The target was ribosomal RNA large subunit methyltransferase H.

Target sequence: MRLWVLAIGSKMPAWVEAGVAEYSARMPPQLRVEWRGLPLARRGRSGDPVRWRREEGERILAATPAGAERIALEVNGRNLDSEALAQRIDTWFHSGRDVALWVGGPDGLDPALQPDWRWSLSPLTLAHPVVRVVLAEQLYRAWSIQAGLPYHRGGEE

Starting minibinder: QDSMEELLKLFFDFAENGDESAFKEGESLYEEVLETSTDPDVKENIKSFFEFMLFLYNKRKKQ

In silico complex, binder last:
């Protein structure tokens, strides 16, 4: 199976790429994380966020693998603690079904998108580039719990 | 030289090892960047990332 991260924004600063790579490279081959940056909608002078989100949402849908579980990252989504996310990781590991995580641009995800469920990384409203690093870290932390790796215990919860 | 790269390395140490000194260094870096930087994107990103570090730090202290 593959865990697809479909994120609006194809250009990221070097520090974002470094943080994402640090944690994504540590994921097992059975939970291979594939990062796909998708172009932002062009922000014209009209200032129409509804159109921008719709265009970005269309790009996300086109990149979503057929039959994948669809999960939208949104601050108003379900908050999962580390153990709950580890249970999700275990389910993904055994299901064989691809997973697509949707990461919106600066204006958020198109509200007309129909994910299977919504996930909140934290109660904080994180800056757009920061979300990617936090996501990569949280996925690896959940895997470390499932696999009994030292990373989970290094910070002792 | 990227203040975000420096904060990221401190985050690695804090997240993996529970290193409180890495958190304190991160706090000092955050305060310095807010005081000295003229780049609004750098200020927004460092504020957002440090606030996440602080969220994790406070969560660990409650245990």
């Amino acid at each position: 199976m593959r865990l697809w991260v479909l994120a609006i924004g194809s250009k990221m600063p070097a520090w974002v790429e470094a943080g994402v790579a640090e944690y994504s490279a540590r994921m097992p081959p059975q939970l291979r994380v594939e990062w796909r940056g998708l172009p932002l909608a062009r922000r014209g002078r009209s200032g129409d966020p509804v159109r921008w989100r719709r265009e970005e949402g269309e790009r996300i849908l086109a990149a979503t693998p057929a039959g994948a579980e669809r999960i939208a990252l949104e601050v108003n989504g379900r908050n999962l603690d580390s153990e709950a996310l580890a249970q999700r990781i275990d389910t993904w590991f055994h299901s064989g079904r691809d997973v697509a995580l949707w990461v919106g641009g600066p204006d958020g995800l198109d509200p007309a998108l129909q994910p299977d469920w919504r996930w909140s990384l934290s109660p904080l409203t994180l800056a757009h580039p920061v979300v990617r690093v936090v996501l990569a870290e949280q996925l690896y932390r959940a895997w470390s719990i499932q696999a009994g790796l030292p990373y989970h215990r290094g910070g002792e919860e | 030289q990227d203040s975000m790269e420096e904060l990221l390395k401190l985050f690695f140490d804090f997240a993996e090892n529970g290193d409180e000194s890495a958190f304190k260094e991160g706090e000092s870096l955050y305060e310095e960047v807010l005081e000295t930087s003229t780049d609004p994107d750098v200020k927004e990103n460092i504020k957002s990332f440090f606030e996440f570090m602080l969220f994790l730090y406070n969560k660990r202290k409650k245990q």

Every structure and outcome here was a computed prediction, with no binding experiment behind it.

Per the model, the first variant, Phe12Leu/Phe55Tyr, probably lowered affinity relative to the starting design, our initial reference. In binder helix 1, Phe12 had lain against target Gly19, Glu22 and Tyr23, and the smaller leucine no longer reached Gly19. In helix 3, binder Tyr55 kept the old ring's contacts with target Ser122, Pro123 and Leu124. Elsewhere, binder Glu16 lost its salt bridge to target Arg26.

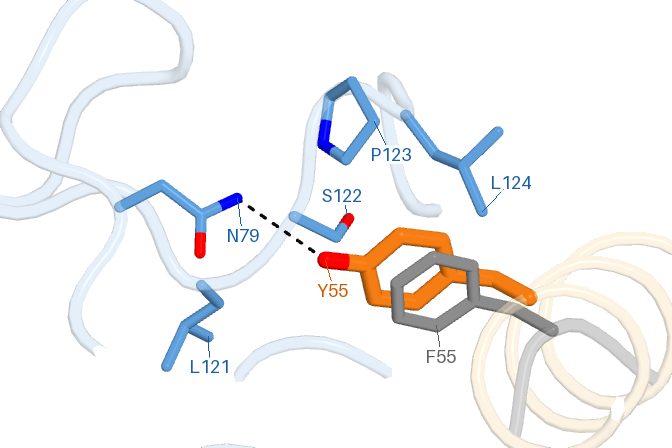
Phe55Tyr, with the old side chain gray, the new one orange, and target residues including Ser122, Pro123 and Leu124 blue. The close-ups each come from a single predicted structure, whose polar contacts are dashed; the text goes by what most predictions agree on, which may be fewer bonds.

Phe12Leu alone made predicted binding far weaker. Leucine again missed target Gly19, suggesting that a broad ring covered the surface beside this glycine better. By comparison, Phe55Tyr appeared to have softened the loss in the previous variant, though the contacts did not show how.

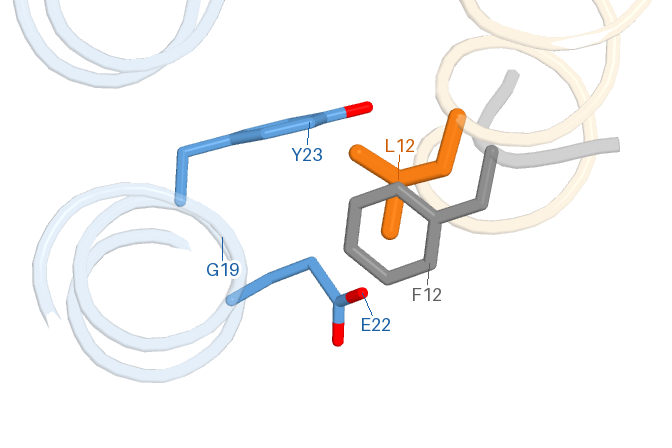
Phe12Leu beside target Gly19, Glu22 and Tyr23.

For Asp2Gly, the prediction was essentially no effect. Neither residue, at the start of binder helix 1, made a lasting contact with the target, and the reference stayed as it was.

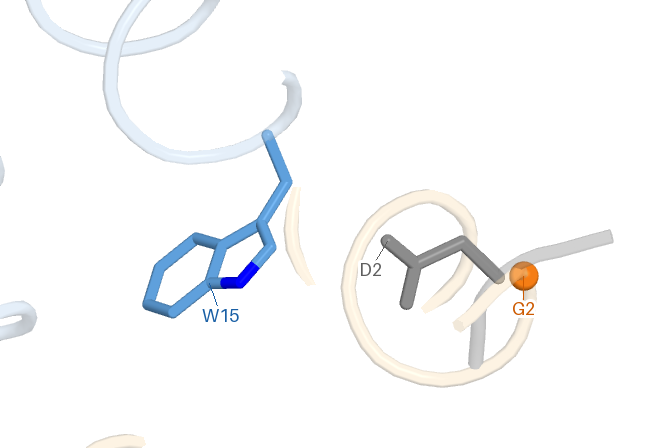
Asp2Gly, shown with target Trp15.

After Ser48Asp/Glu51Leu, the binder showed a large loss in predicted affinity, and it could not be placed reliably on the target. In helix 3, binder Ser48 had hydrogen-bonded to the backbone of target Ala127, while binder Glu51 only grazed target Leu124. A charged aspartate may have fitted poorly in the serine's place, but neither replacement was tested alone.

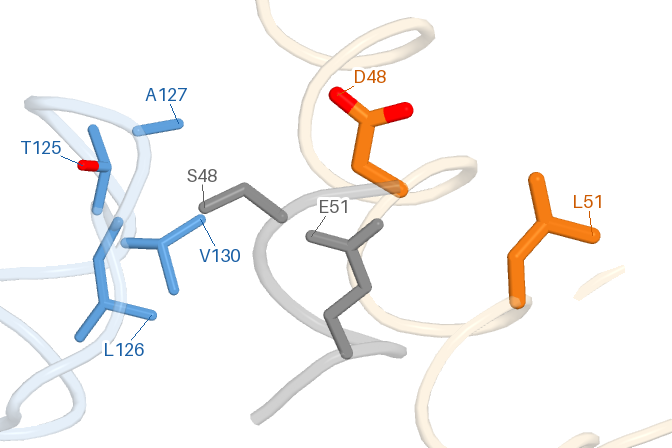
Ser48Asp/Glu51Leu with target Thr125, Leu126, Ala127 and Val130.

With Phe12Ile/Phe49His, the modelled association seemed to deteriorate. Binder Ile12 missed target Gly19, as leucine had, and position 49 in helix 3 traded target Val130 for Trp15. The binder shifted, and its Ala15 lost a backbone hydrogen bond to target Arg141. Either a smaller residue at 12 or a more polar ring at 49 could have disturbed the fit.

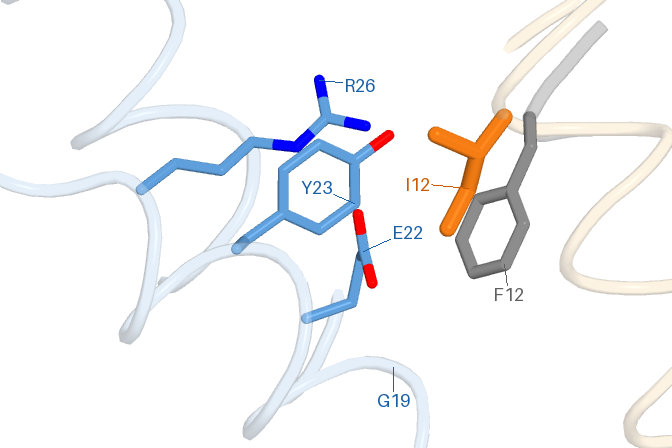
Phe12Ile with target Gly19, Glu22, Tyr23 and Arg26.

Carrying Met4Ala, the binder was predicted to bind far worse than the reference, with no dependable placement. Met4, in binder helix 1, had rested against target Trp15, and alanine's methyl group was probably too small to cover that indole ring.

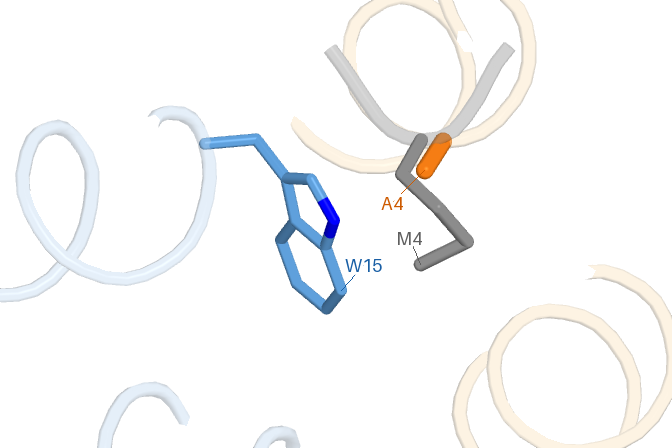
Met4Ala beside target Trp15.

Per the model, Asn45Leu probably lowered affinity sharply. Binder Asn45 had also met target Trp15, from helix 3, and the variant's position on the target was uncertain. Leucine might have seemed a natural neighbor for tryptophan, but perhaps the flat, polar amide suited this spot better than a branched hydrocarbon.

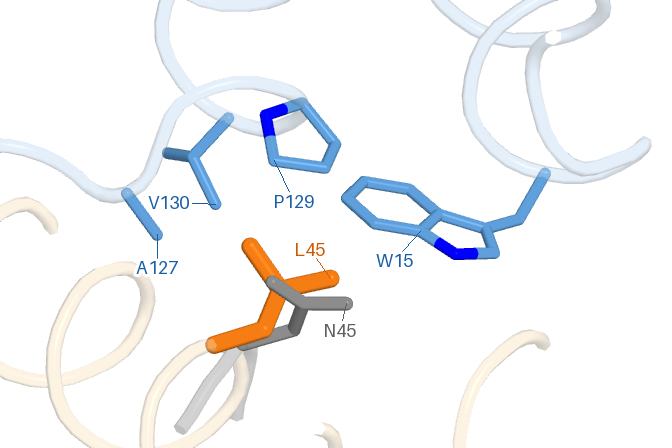
Asn45Leu laid onto the earlier design's pose, with target Trp15, Ala127, Pro129 and Val130.

Phe11Thr/Gln63Ala made predicted binding much weaker and left the complex poorly defined. In helix 1, binder Phe11 had leaned on target Glu137, whereas Gln63, at the binder's tail, had no stable partner on the target. Losing the large ring was the likelier cause, although this pair could not prove it.

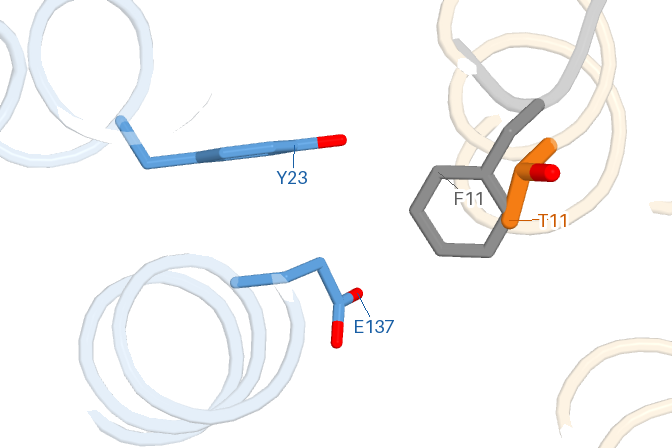
Phe11Thr with target Tyr23 and Glu137.

For Glu16Phe/Asn17Thr, the prediction was strongly unfavorable, and no trustworthy arrangement emerged. In helix 1, binder Glu16 had paired with target Arg26 and touched Tyr151, while binder Asn17 merely brushed target Gly154 and Gly155. Phenylalanine could not form that salt bridge, and in this setting apparently nothing compensated.

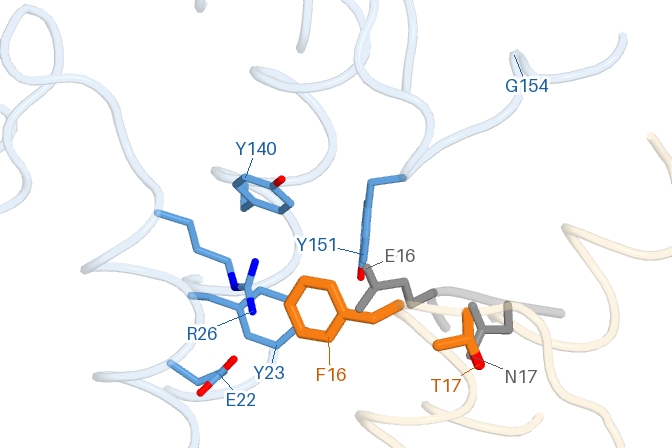
Glu16Phe/Asn17Thr with target residues including Arg26, Tyr151 and Gly154.

After Phe52Tyr, the binder showed a gain in predicted affinity, and this variant became the reference. In helix 3, binder Phe52 had contacted target Ser122, Leu126 and Val134. Tyrosine lay against target Leu124 and Val134 and added a hydrogen bond to Gln138. It presumably suited a site where nonpolar and polar surface met, offering a ring to one and a hydroxyl to the other.

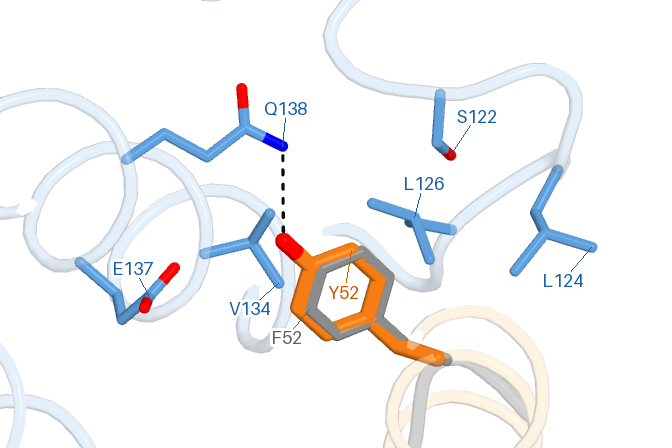
Phe52Tyr with target residues including Leu124, Val134, Glu137 and Gln138.

With Glu5Thr/Asn17Thr, the modelled association seemed to hold. In binder helix 1, position 5 went from resting on target Trp15 to skimming it, and position 17 lost its faint contacts. Binder Tyr52 gained a hydrogen bond to target Glu137, and binder Arg60 no longer sat near the like-charged target Arg141. Neither original side chain looked essential, but the replacements were not kept.

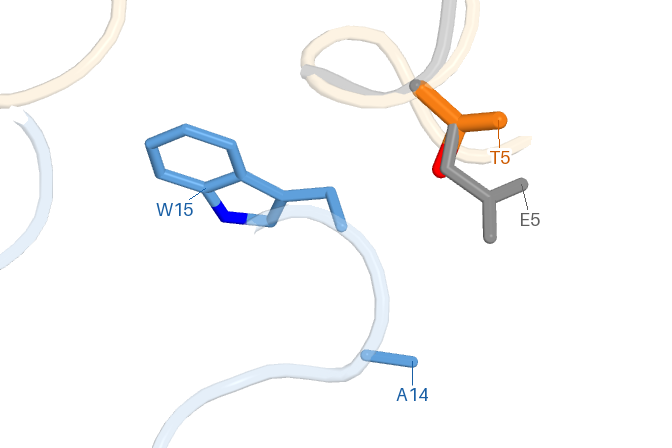
Glu5Thr near target Ala14 and Trp15.

Carrying Glu16Arg, the binder was expected to bind far worse than the reference. The salt bridge to target Arg26 vanished and the binder sat differently, its Arg16 hydrogen-bonding to target Ser82, Ser122 and Gln138 while approaching Arg141. A positive charge was probably unwelcome near these target arginines, despite the new hydrogen bonds.

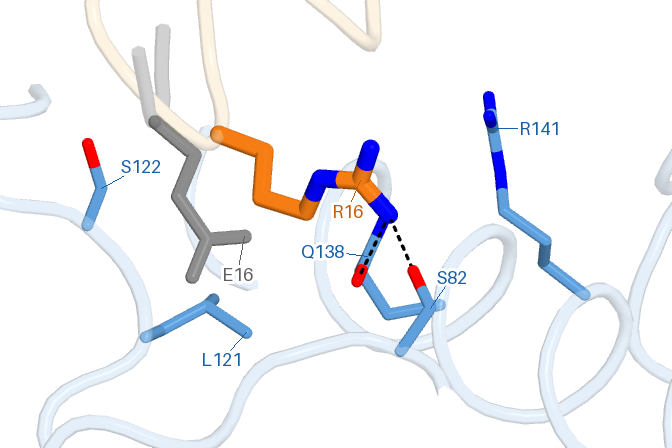
Glu16Arg, with the old binder laid onto the new pose, near target Ser82, Ser122, Gln138 and Arg141.

Per the model, Ala15Thr/Glu16Phe probably boosted affinity, and both replacements joined Tyr52 in the reference. Binder position 15 exchanged its backbone hydrogen bond to target Arg141 for a hydrogen bond to Tyr23 and contact with Tyr151. Binder Phe16 gave up the salt bridge but spread across target Glu22, Tyr23, Arg26 and Tyr151, and binder Tyr52 gained a hydrogen bond to target Glu137.

Packing among tyrosines and the stems of long charged side chains plausibly outweighed the lost charge pair. Yet Phe16 had fared badly alongside Thr17, before the binder had Thr15 or Tyr52. Its value seemed to depend on context, and neither replacement could take sole credit.

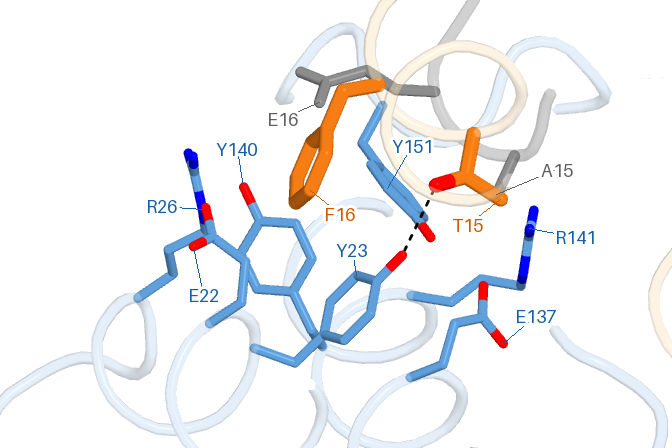
Ala15Thr/Glu16Phe with target residues including Glu22, Tyr23, Arg26, Arg141 and Tyr151.

Phe12Leu/Ser21Thr left predicted binding about the same and was not adopted. Position 21, in binder helix 2, had no persistent target contact either way. In this reference, binder Phe12 already lacked the contact with target Gly19, and leucine preserved those with Glu22 and Tyr23. That, or support from binder Phe16, may have explained why leucine was now tolerated.

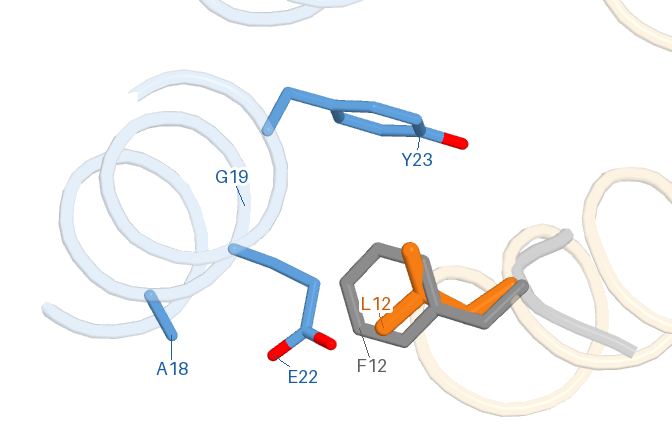
Phe12Leu with target Ala18, Gly19, Glu22 and Tyr23.

For Leu8Val, the prediction was unfavorable. In helix 1, binder Leu8 had covered target Ala18 and Gly19, whereas valine met Trp15 instead. Binder Phe16 also lost contact with target Glu22 and Tyr23. Leucine's extra length was probably needed to reach those two small residues on the target helix.

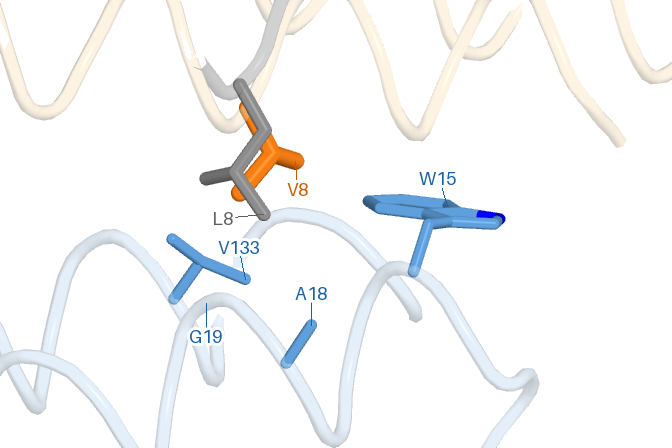
Leu8Val with target Trp15, Ala18, Gly19 and Val133.

After Met4Pro/Lys59Ala, the binder showed roughly the same predicted affinity as the reference, which stayed in place. In helix 3, binder position 59 lost only a glancing contact with target Ser82. Binder Pro4 still lay against target Trp15, now joined by binder Phe49. Proline's ring may have supplied surface that alanine lacked, and helices often accept proline in their first turn.

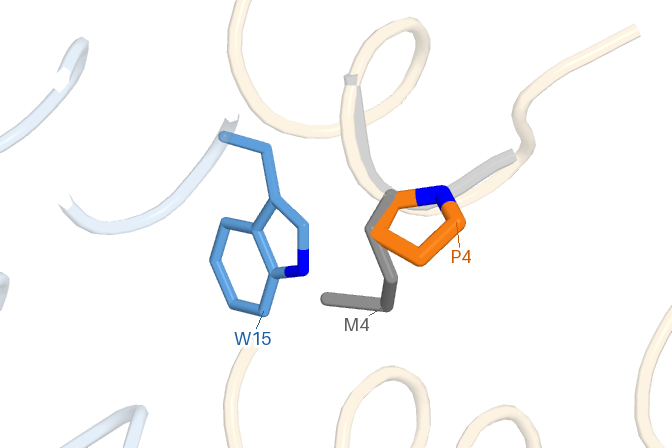
Met4Pro beside target Trp15.

With Leu8Ile/Phe12Val, the modelled association seemed to deteriorate severely, leaving no reliable placement. Binder Leu8 and Phe12 had together covered target Ala18, Gly19, Glu22 and Tyr23. Both new side chains branched close to the backbone, which may have cost reach and helix stability, though their effects were not separated.

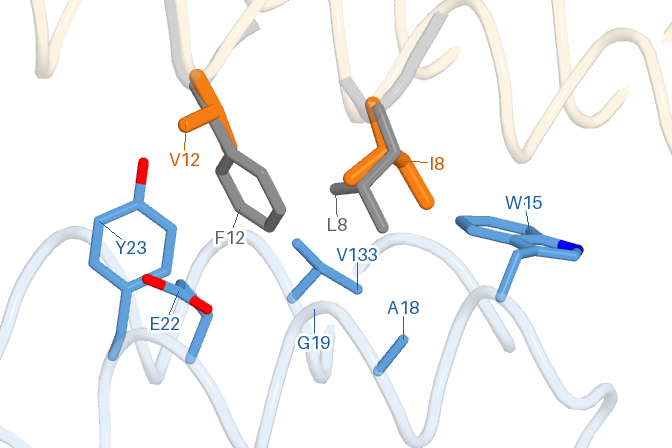
Leu8Ile/Phe12Val laid onto the earlier design's pose, with target residues including Ala18, Gly19, Glu22 and Tyr23.

The best design overall carried Ala15Thr/Glu16Phe/Phe52Tyr. It was predicted to bind far better than the start, with a confidently modelled interface.

Final sequence: QDSMEELLKLFFDFTFNGDESAFKEGESLYEEVLETSTDPDVKENIKSFFEYMLFLYNKRKKQ

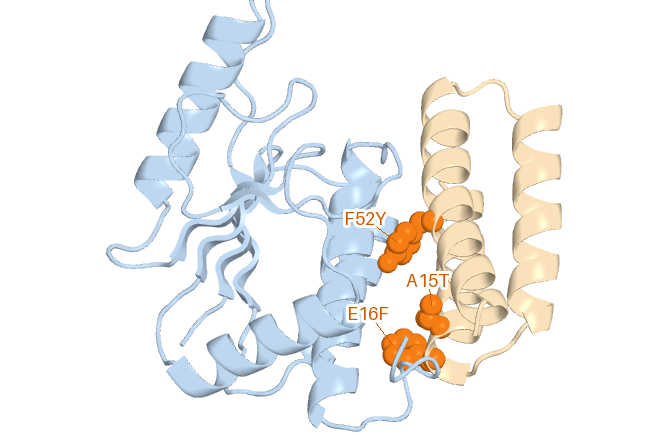
The final complex, with the target pale blue, the binder pale orange, and the Ala15Thr/Glu16Phe/Phe52Tyr side chains as orange spheres.

So what did this target want from a binder? Along binder helix 1, the predictions favored nonpolar side chains with enough reach: methionine, or possibly proline, at 4 against target Trp15, leucine at 8 over target Ala18 and Gly19, and phenylalanines at 11 and 12 around target Tyr23. They also favored threonine at 15 together with phenylalanine at 16, combining a hydrogen bond with broad packing around target Tyr23 and Tyr151.

Along binder helix 3, they favored keeping Asn45 against target Trp15, a small hydrogen-bonding serine at 48 by target Ala127, and aromatic rings at 49 and 55, against target Val130 and Pro123 respectively. The one gain traced to a single replacement was tyrosine at 52, which in the final model hydrogen-bonded to target Glu137 and Gln138.

The predictions argued against alanine at binder position 4, valine at 8, arginine at 16 and leucine at 45. Shrinking position 12 was also risky: leucine was tolerated there only in a variant that already carried Thr15, Phe16 and Tyr52.